# Swaps in a minibinder against a Burkholderiales ferredoxin family protein

The target is a ferredoxin family protein from Burkholderiales: MAYVVTSACINCKHSTCVEVCPTDSFHEGPNMLVIHPEDCIDCAICVPECPERAIFAADEVPPAERESIERNAELADRWPSIMKRSAPMNGYETWRNVGPRWHVLLDYED

The starting minibinder: SRRKQVKRFFREHSQEIMKALLEKGLTPVQGRDAVKEIFAAMLERPKALKKAHAVFRKLAKKYDNPFELVEAFKDFIRNQ

This is the structural model for those sequences.
Amino acid sequence: MAYVVTSACINCKHSTCVEVCPTDSFHEGPNMLVIHPEDCIDCAICVPECPERAIFAADEVPPAERESIERNAELADRWPSIMKRSAPMNGYETWRNVGPRWHVLLDYED
Amino acid sequence: SRRKQVKRFFREHSQEIMKALLEKGLTPVQGRDAVKEIFAAMLERPKALKKAHAVFRKLAKKYDNPFELVEAFKDFIRNQ
Repeated sequence: MAYVVTSACINCKHSTCVEVCPTDSFHEGPNMLVIHPEDCIDCAICVPECPERAIFAADEVPPAERESIERNAELADRWPSIMKRSAPMNGYETWRNVGPRWHVLLDYED
Repeated sequence: SRRKQVKRFFREHSQEIMKALLEKGLTPVQGRDAVKEIFAAMLERPKALKKAHAVFRKLAKKYDNPFELVEAFKDFIRNQ
């Protein structure tokens, strides 16, 4: 079972996880990163690298973030892959510990 | 396909492999590079998959240096 990015990544995108992914399984949206479940090899390297603690094994996802499983699979098919880290989003500190925030998720089609 | 077989091997074993490498002193980026190189070697030599886990455990007991461990494991794979 793959790893998934929860809504704790929304408006943060530290992308430190991208640099340690051996299969380049991360995909980039306007304000979030997601993991492609078919490319993920379950190595867990990315988990401690995320300052927001946004990444979980799919079977360990907090109940409030269960939506992340379907969201990662769907969005990874639509969003471009990302292989190089970039700067986090401005103001990411204000989103830390806000709680589930899928309602502020952006998509390129929006 | 051989990519699916290699992915299945890593889904079963990559956390153990990565944990061993990091405990022996690799940084997360060095661990990422090691796993990427091992993955590529197994795509070229999928016959290695059958014994790979047991061989890795044996080599991990033999080599305290994680760079030597990675090279020895890649050499095993390349010789299959």

All structures and binding outcomes here are computed predictions, untested by experiment.

## Design 1: Q5M+F39I

With Q5M+F39I in the starting binder, computed binding goes up. Position 5, on helix 1, makes no lasting target contact either way, and position 39, on helix 3, only grazes target T23 and I41. Binder K7 even loses its salt bridge to target D39, so the contacts don't explain the gain. This design becomes the incumbent, the best so far and the base for further swaps.

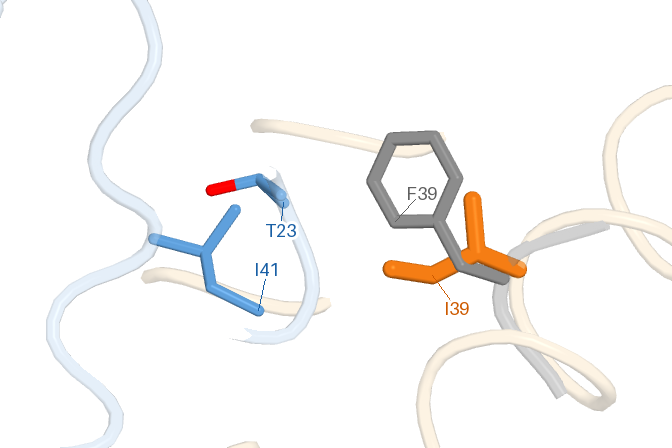
F39I beside target T23 and I41, with the old side chain gray, the new one orange and target residues blue. Only one of the repeated predictions is pictured each time, with dashes for its possible hydrogen bonds; only those that persist from model to model count as bonds in the text.

## Design 2: F10N+R11E

F10N+R11E is predicted to bind far worse. In the incumbent, both helix 1 residues lie against target I41, and R11 hydrogen-bonds to the backbone of target P37 and C40. The variant has no reliable placement, plausibly because it uncovers I41 and puts a negative charge beside an acidic loop.

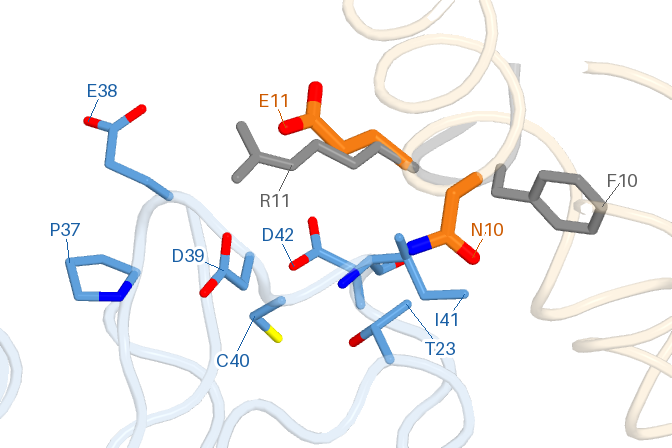
F10N+R11E, overlaid on the earlier pose, near target P37, C40 and I41.

## Design 3: V35G+K36W

Computed binding drops sharply with V35G+K36W. Both original helix 3 residues rest on target P22, and K36 forms a salt bridge with target D24. Glycine offers no side chain and tryptophan no charge; either could be why no convincing complex emerges.

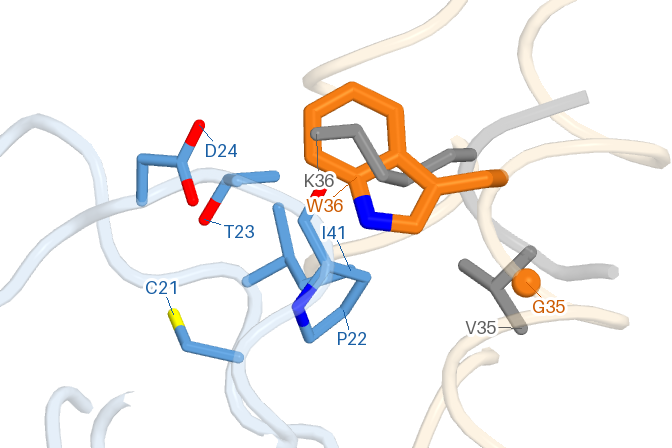
V35G+K36W beside target P22, T23 and D24.

## Design 4: F10M+R32E

F10M+R32E sends computed binding far down, leaving the binder's position uncertain. The incumbent's R32, on helix 3, lies along target V20, C21 and P22 and hydrogen-bonds to the backbone of E19. Glutamate probably suits that acidic neighbourhood poorly, though replacing binder F10 against target I41 may also contribute.

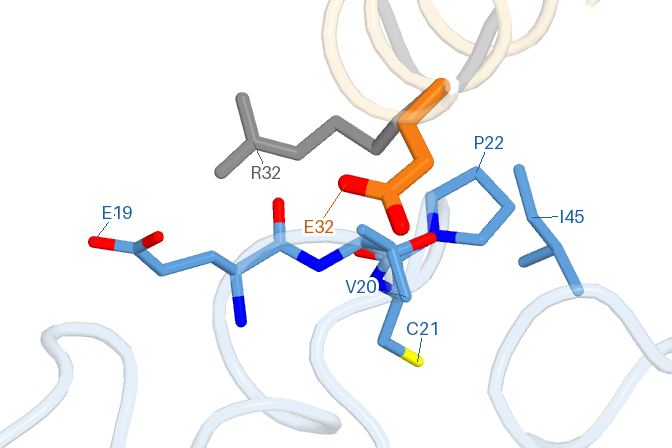
R32E, overlaid on the earlier pose, along target E19 to P22.

## Design 5: K7V+Q15F

The K7V+Q15F design is predicted to bind worse. Position 7, on helix 1, trades a hydrogen bond to the target's E38 backbone for packing against I41, and binder R3 gains a salt bridge to target D39. On helix 2, F15 loses glutamine's hydrogen bonds to target Y3 and the D42 backbone and merely brushes the loop, which seems the likelier cost.

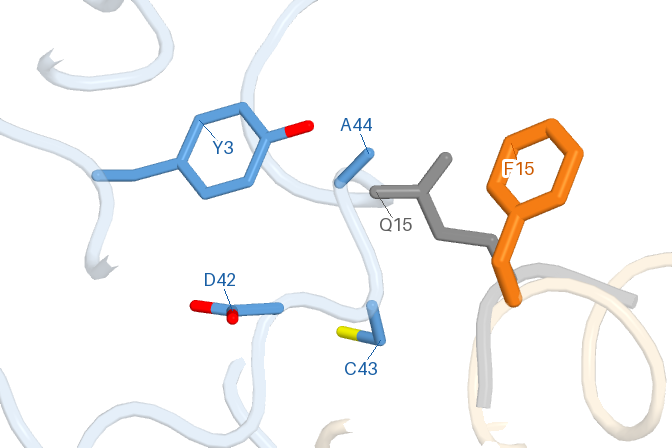
Q15F beside target Y3, D42, C43 and A44.

## Design 6: Q15I

Q15I alone lowers computed binding greatly, and no dependable bound arrangement remains. Isoleucine cannot make the side-chain hydrogen bonds that link binder Q15 to target Y3 and D42, suggesting that nonpolar contact with target C43 and A44 is not enough.

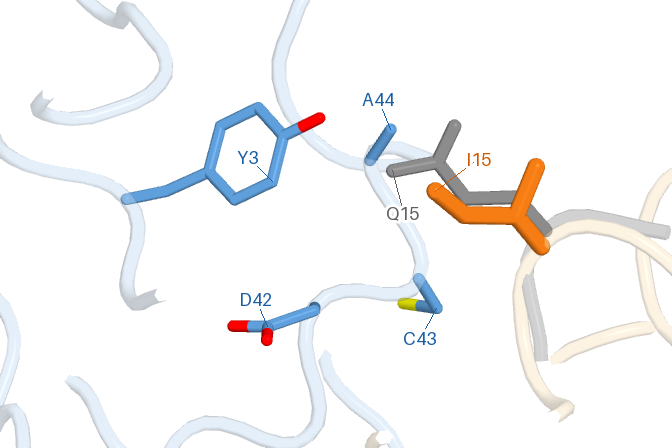
Q15I with target Y3 and D42 to A44.

## Design 7: R11Q+K36E

With R11Q+K36E, predicted binding is far worse and the complex is poorly defined. Glutamine may be too short for the target backbone at P37 and C40, while binder E36 would face target D24 with a like charge. The two effects cannot be separated here.

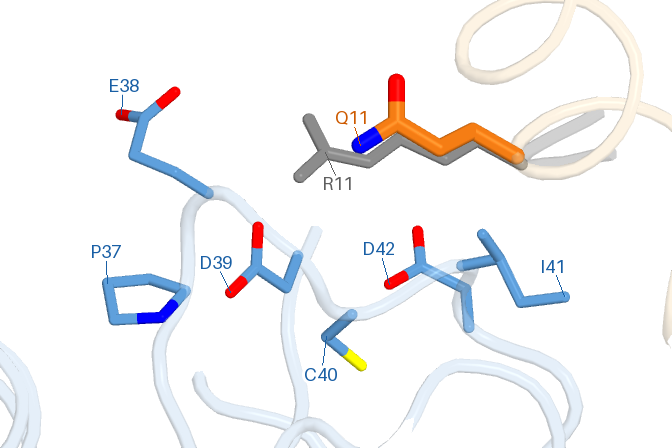
R11Q beside the target loop from P37 to D42.

## Design 8: K7P+F10P

Computed binding falls steeply for K7P+F10P, which has no trustworthy docking. The incumbent uses these positions to reach target E38 and I41. Proline lacks the backbone NH needed for helical hydrogen bonds, so two of them probably distort helix 1.

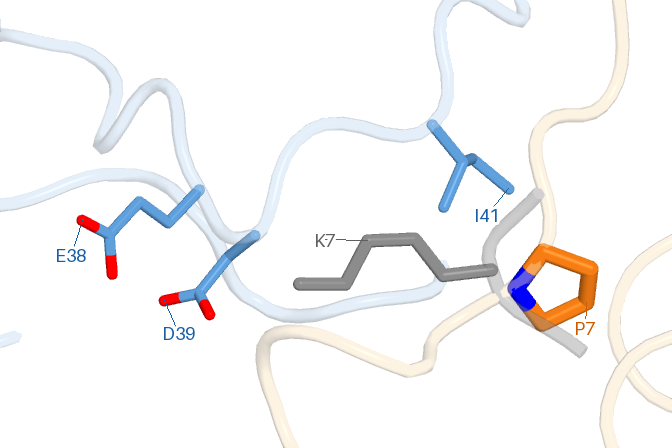
K7P near target E38, D39 and I41.

## Design 9: P28L+R32L

P28L+R32L is predicted to bind far worse, with no settled orientation. Binder P28, early in helix 3, normally sits against target I45 and E49, where leucine may fit poorly. L32 could preserve some nonpolar contact, but not arginine's hydrogen bond to the target's E19 backbone.

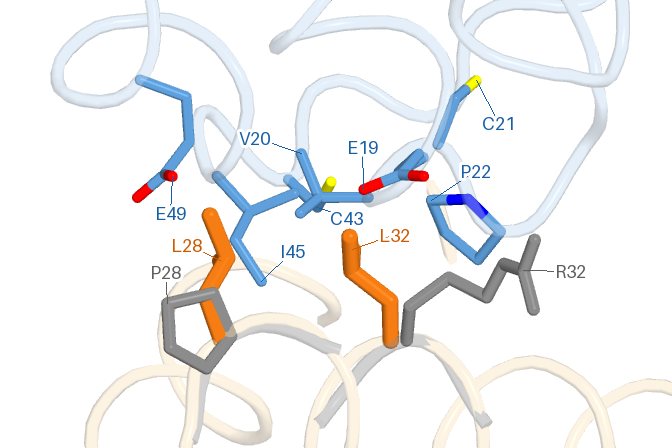
P28L+R32L, overlaid on the earlier pose, near target E19, P22, I45 and E49.

## Design 10: K7L

K7L alone raises computed binding greatly. Leucine gives up the hydrogen bond to the target's E38 backbone and settles against I41. Binder R3 gains a salt bridge to target D39 and binder S14 now presses on target I41, although binder R11 loses its bond to target P37.

Covering the hydrophobic I41 side chain appears to outweigh the lost hydrogen bonds. Valine makes a similar trade in design 5, adding to the suspicion that Q15F is the liability there. K7L joins the incumbent.

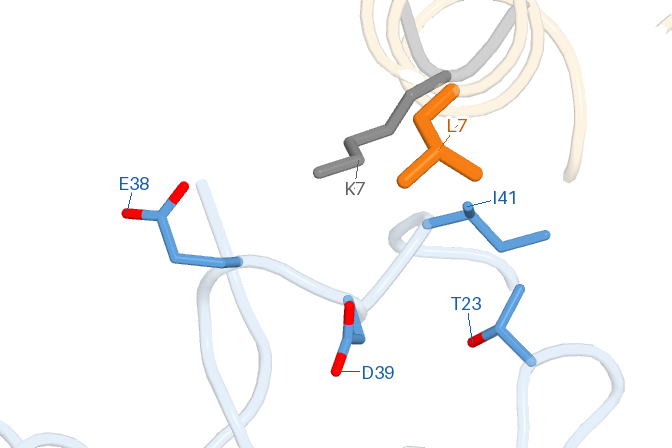
K7L among target T23, E38, D39 and I41.

## Design 11: V29D+R32K

V29D+R32K takes computed binding far down, and the binder cannot be placed reliably. V29, on helix 3, skims target E19 and V20, so aspartate there may be repelled. K32 keeps the positive charge but may not reproduce arginine's reach and fit along target E19 to P22.

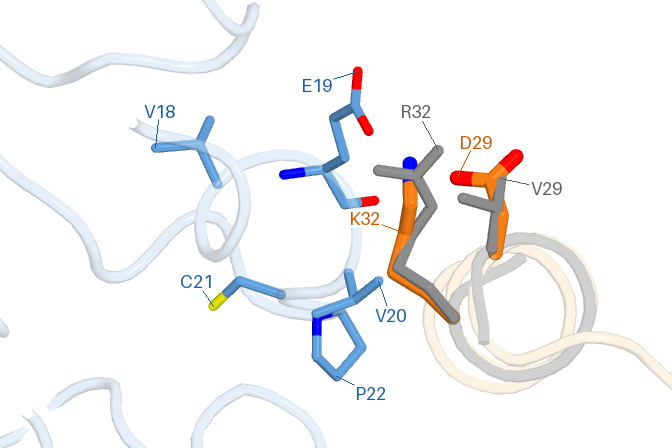
V29D+R32K beside target V18 to P22.

## Design 12: L7Y+P28M

Predicted binding is far worse with L7Y+P28M. Y7 keeps contact with target I41 and adds T23 and D39, but binder S14 no longer packs against I41. M28 retains target I45 and loses E49. The larger side chains may disturb the close seating of the helices, though neither is tested alone.

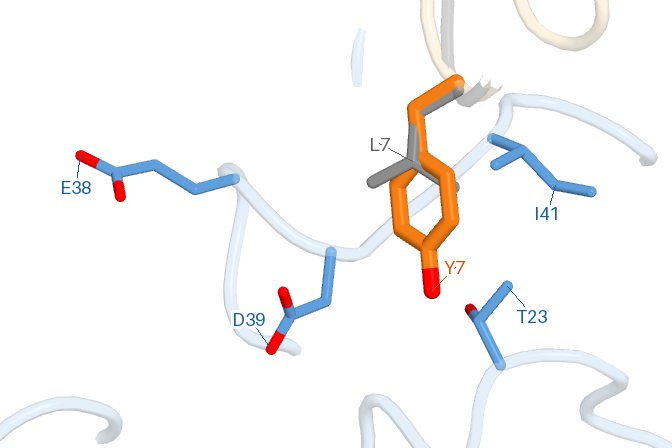
L7Y among target T23, E38, D39 and I41.

## Design 13: L22Q+V29I

Computed binding goes down with L22Q+V29I. I29 gains firmer contact with target E19, but position 22, on helix 2, loses its light touch on target I45, and binder P28 also loses its packing there. Poorer coverage of I45 is a plausible cause.

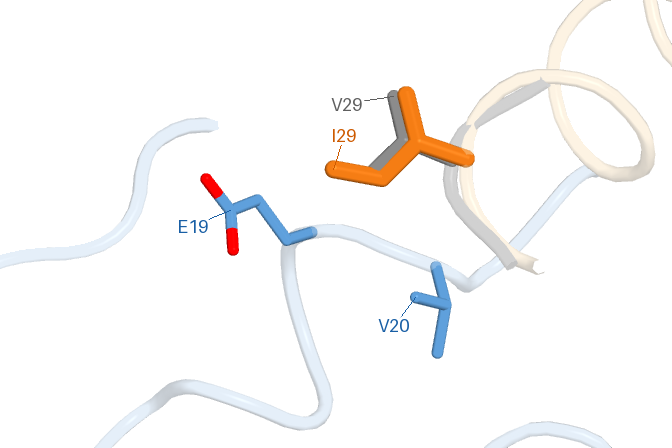
V29I beside target E19 and V20.

## Design 14: F10I+M18R

F10I+M18R is predicted to bind far worse and yields no credible complex. The incumbent's M18, on helix 2, lies against target I45, so arginine would bring a charge onto a hydrophobic patch. Changing binder F10 beside target I41 may add to the cost.

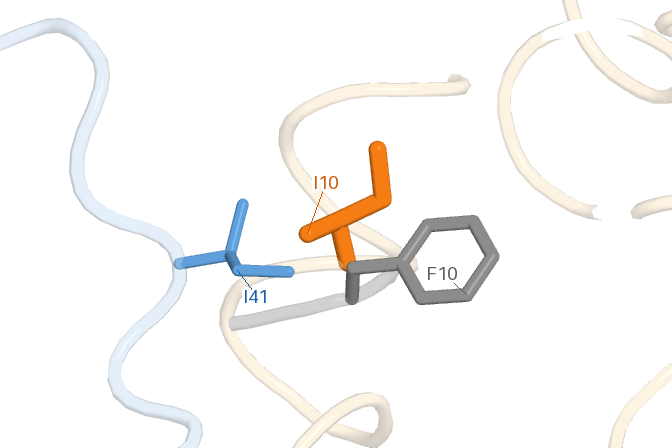
F10I, overlaid on the earlier pose, beside target I41.

## Design 15: Q15E

With Q15E, computed binding drops a long way. Despite its similar shape, E15 loses the hydrogen bonds to target Y3 and the D42 backbone and only skirts D42, C43 and A44. Like phenylalanine and isoleucine, glutamate lacks the amide donor, which is probably the shared problem; its charge may also repel D42.

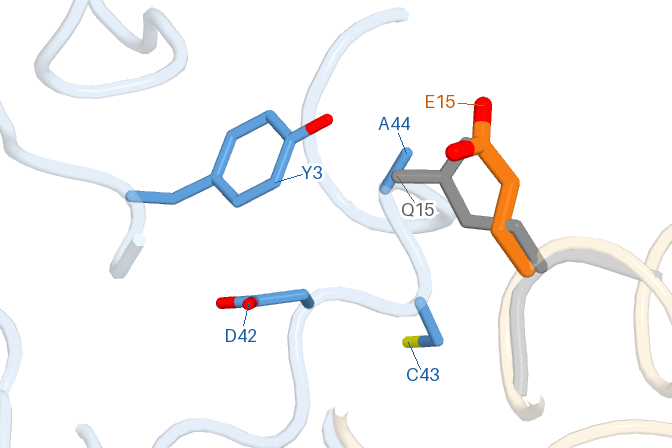
Q15E facing target Y3, D42, C43 and A44.

## Design 16: F10L+E12P

F10L+E12P is predicted to bind better. L10 touches target I41 more lightly than phenylalanine does, and binder position 12, in a loop, has no persistent target contact either way. The gains lie elsewhere: binder K4 forms a salt bridge with target E38, L7 meets target D39, and P28 meets target V20. A stiffer loop or a smaller residue 10 might let the helices settle differently. Both swaps enter the incumbent.

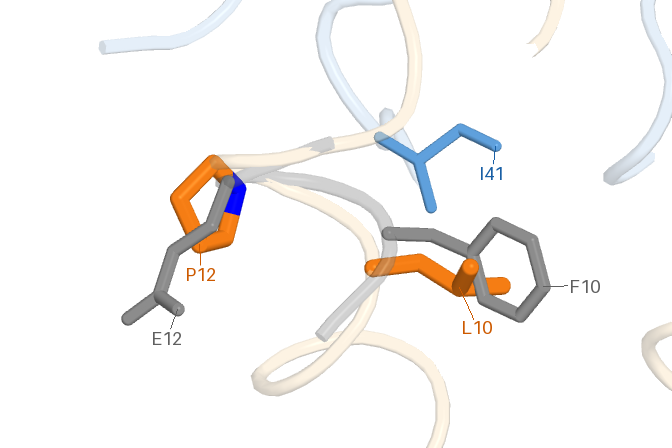
F10L+E12P with target I41.

## Design 17: S14Q+R32E

S14Q+R32E lowers computed binding sharply, leaving no clear binding mode. The small S14, on helix 2, sits against target I41 and C43 and hydrogen-bonds to their backbone, so glutamine may crowd the site. R32E again removes the donor for the target's E19 backbone.

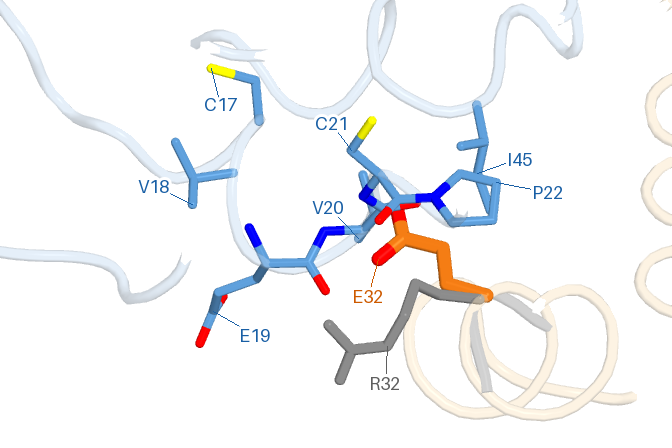
R32E, overlaid on the earlier pose, near target E19, V20, C21 and P22.

## The final design: Q5M+K7L+F10L+E12P+F39I

Design 16 is the best overall, with a confidently modelled interface and far better predicted binding than the start.

Its sequence: SRRKMVLRFLRPHSQEIMKALLEKGLTPVQGRDAVKEIIAAMLERPKALKKAHAVFRKLAKKYDNPFELVEAFKDFIRNQ

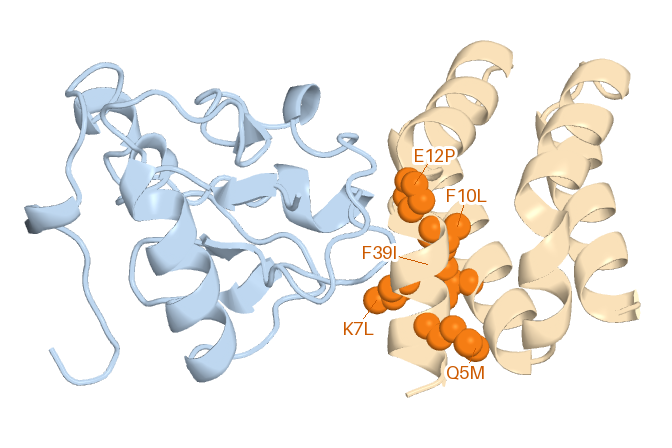
The final complex, with the target pale blue, the binder pale orange and the side chains changed from the start as orange spheres.

## What this target wants

The predictions favor nonpolar cover for three target loop residues. Binder L7, R11 and S14 surround I41; binder M18, L22 and P28 cover I45; and binder R32, V35 and K36 lie over P22. Leucine at position 7 is the only gain isolated by a single swap.

They also favor hydrogen-bond donors aimed at the target's backbone: binder R11, S14, Q15 and R32. The case is firmest for Q15, since the others change only alongside a second swap. Positive side chains complete the interface, with binder R3, K4 and K36 pairing with target D39, E38 and D24, respectively.

The predictions argue against replacing the amide of Q15. On the weaker evidence of paired swaps, they also disfavor acidic residues at binder positions 11, 29, 32 and 36, polar or charged residues facing target I45, and extra bulk at binder positions 7, 14 and 28. Proline is tolerated in the loop at position 12, but looks best avoided within helix 1.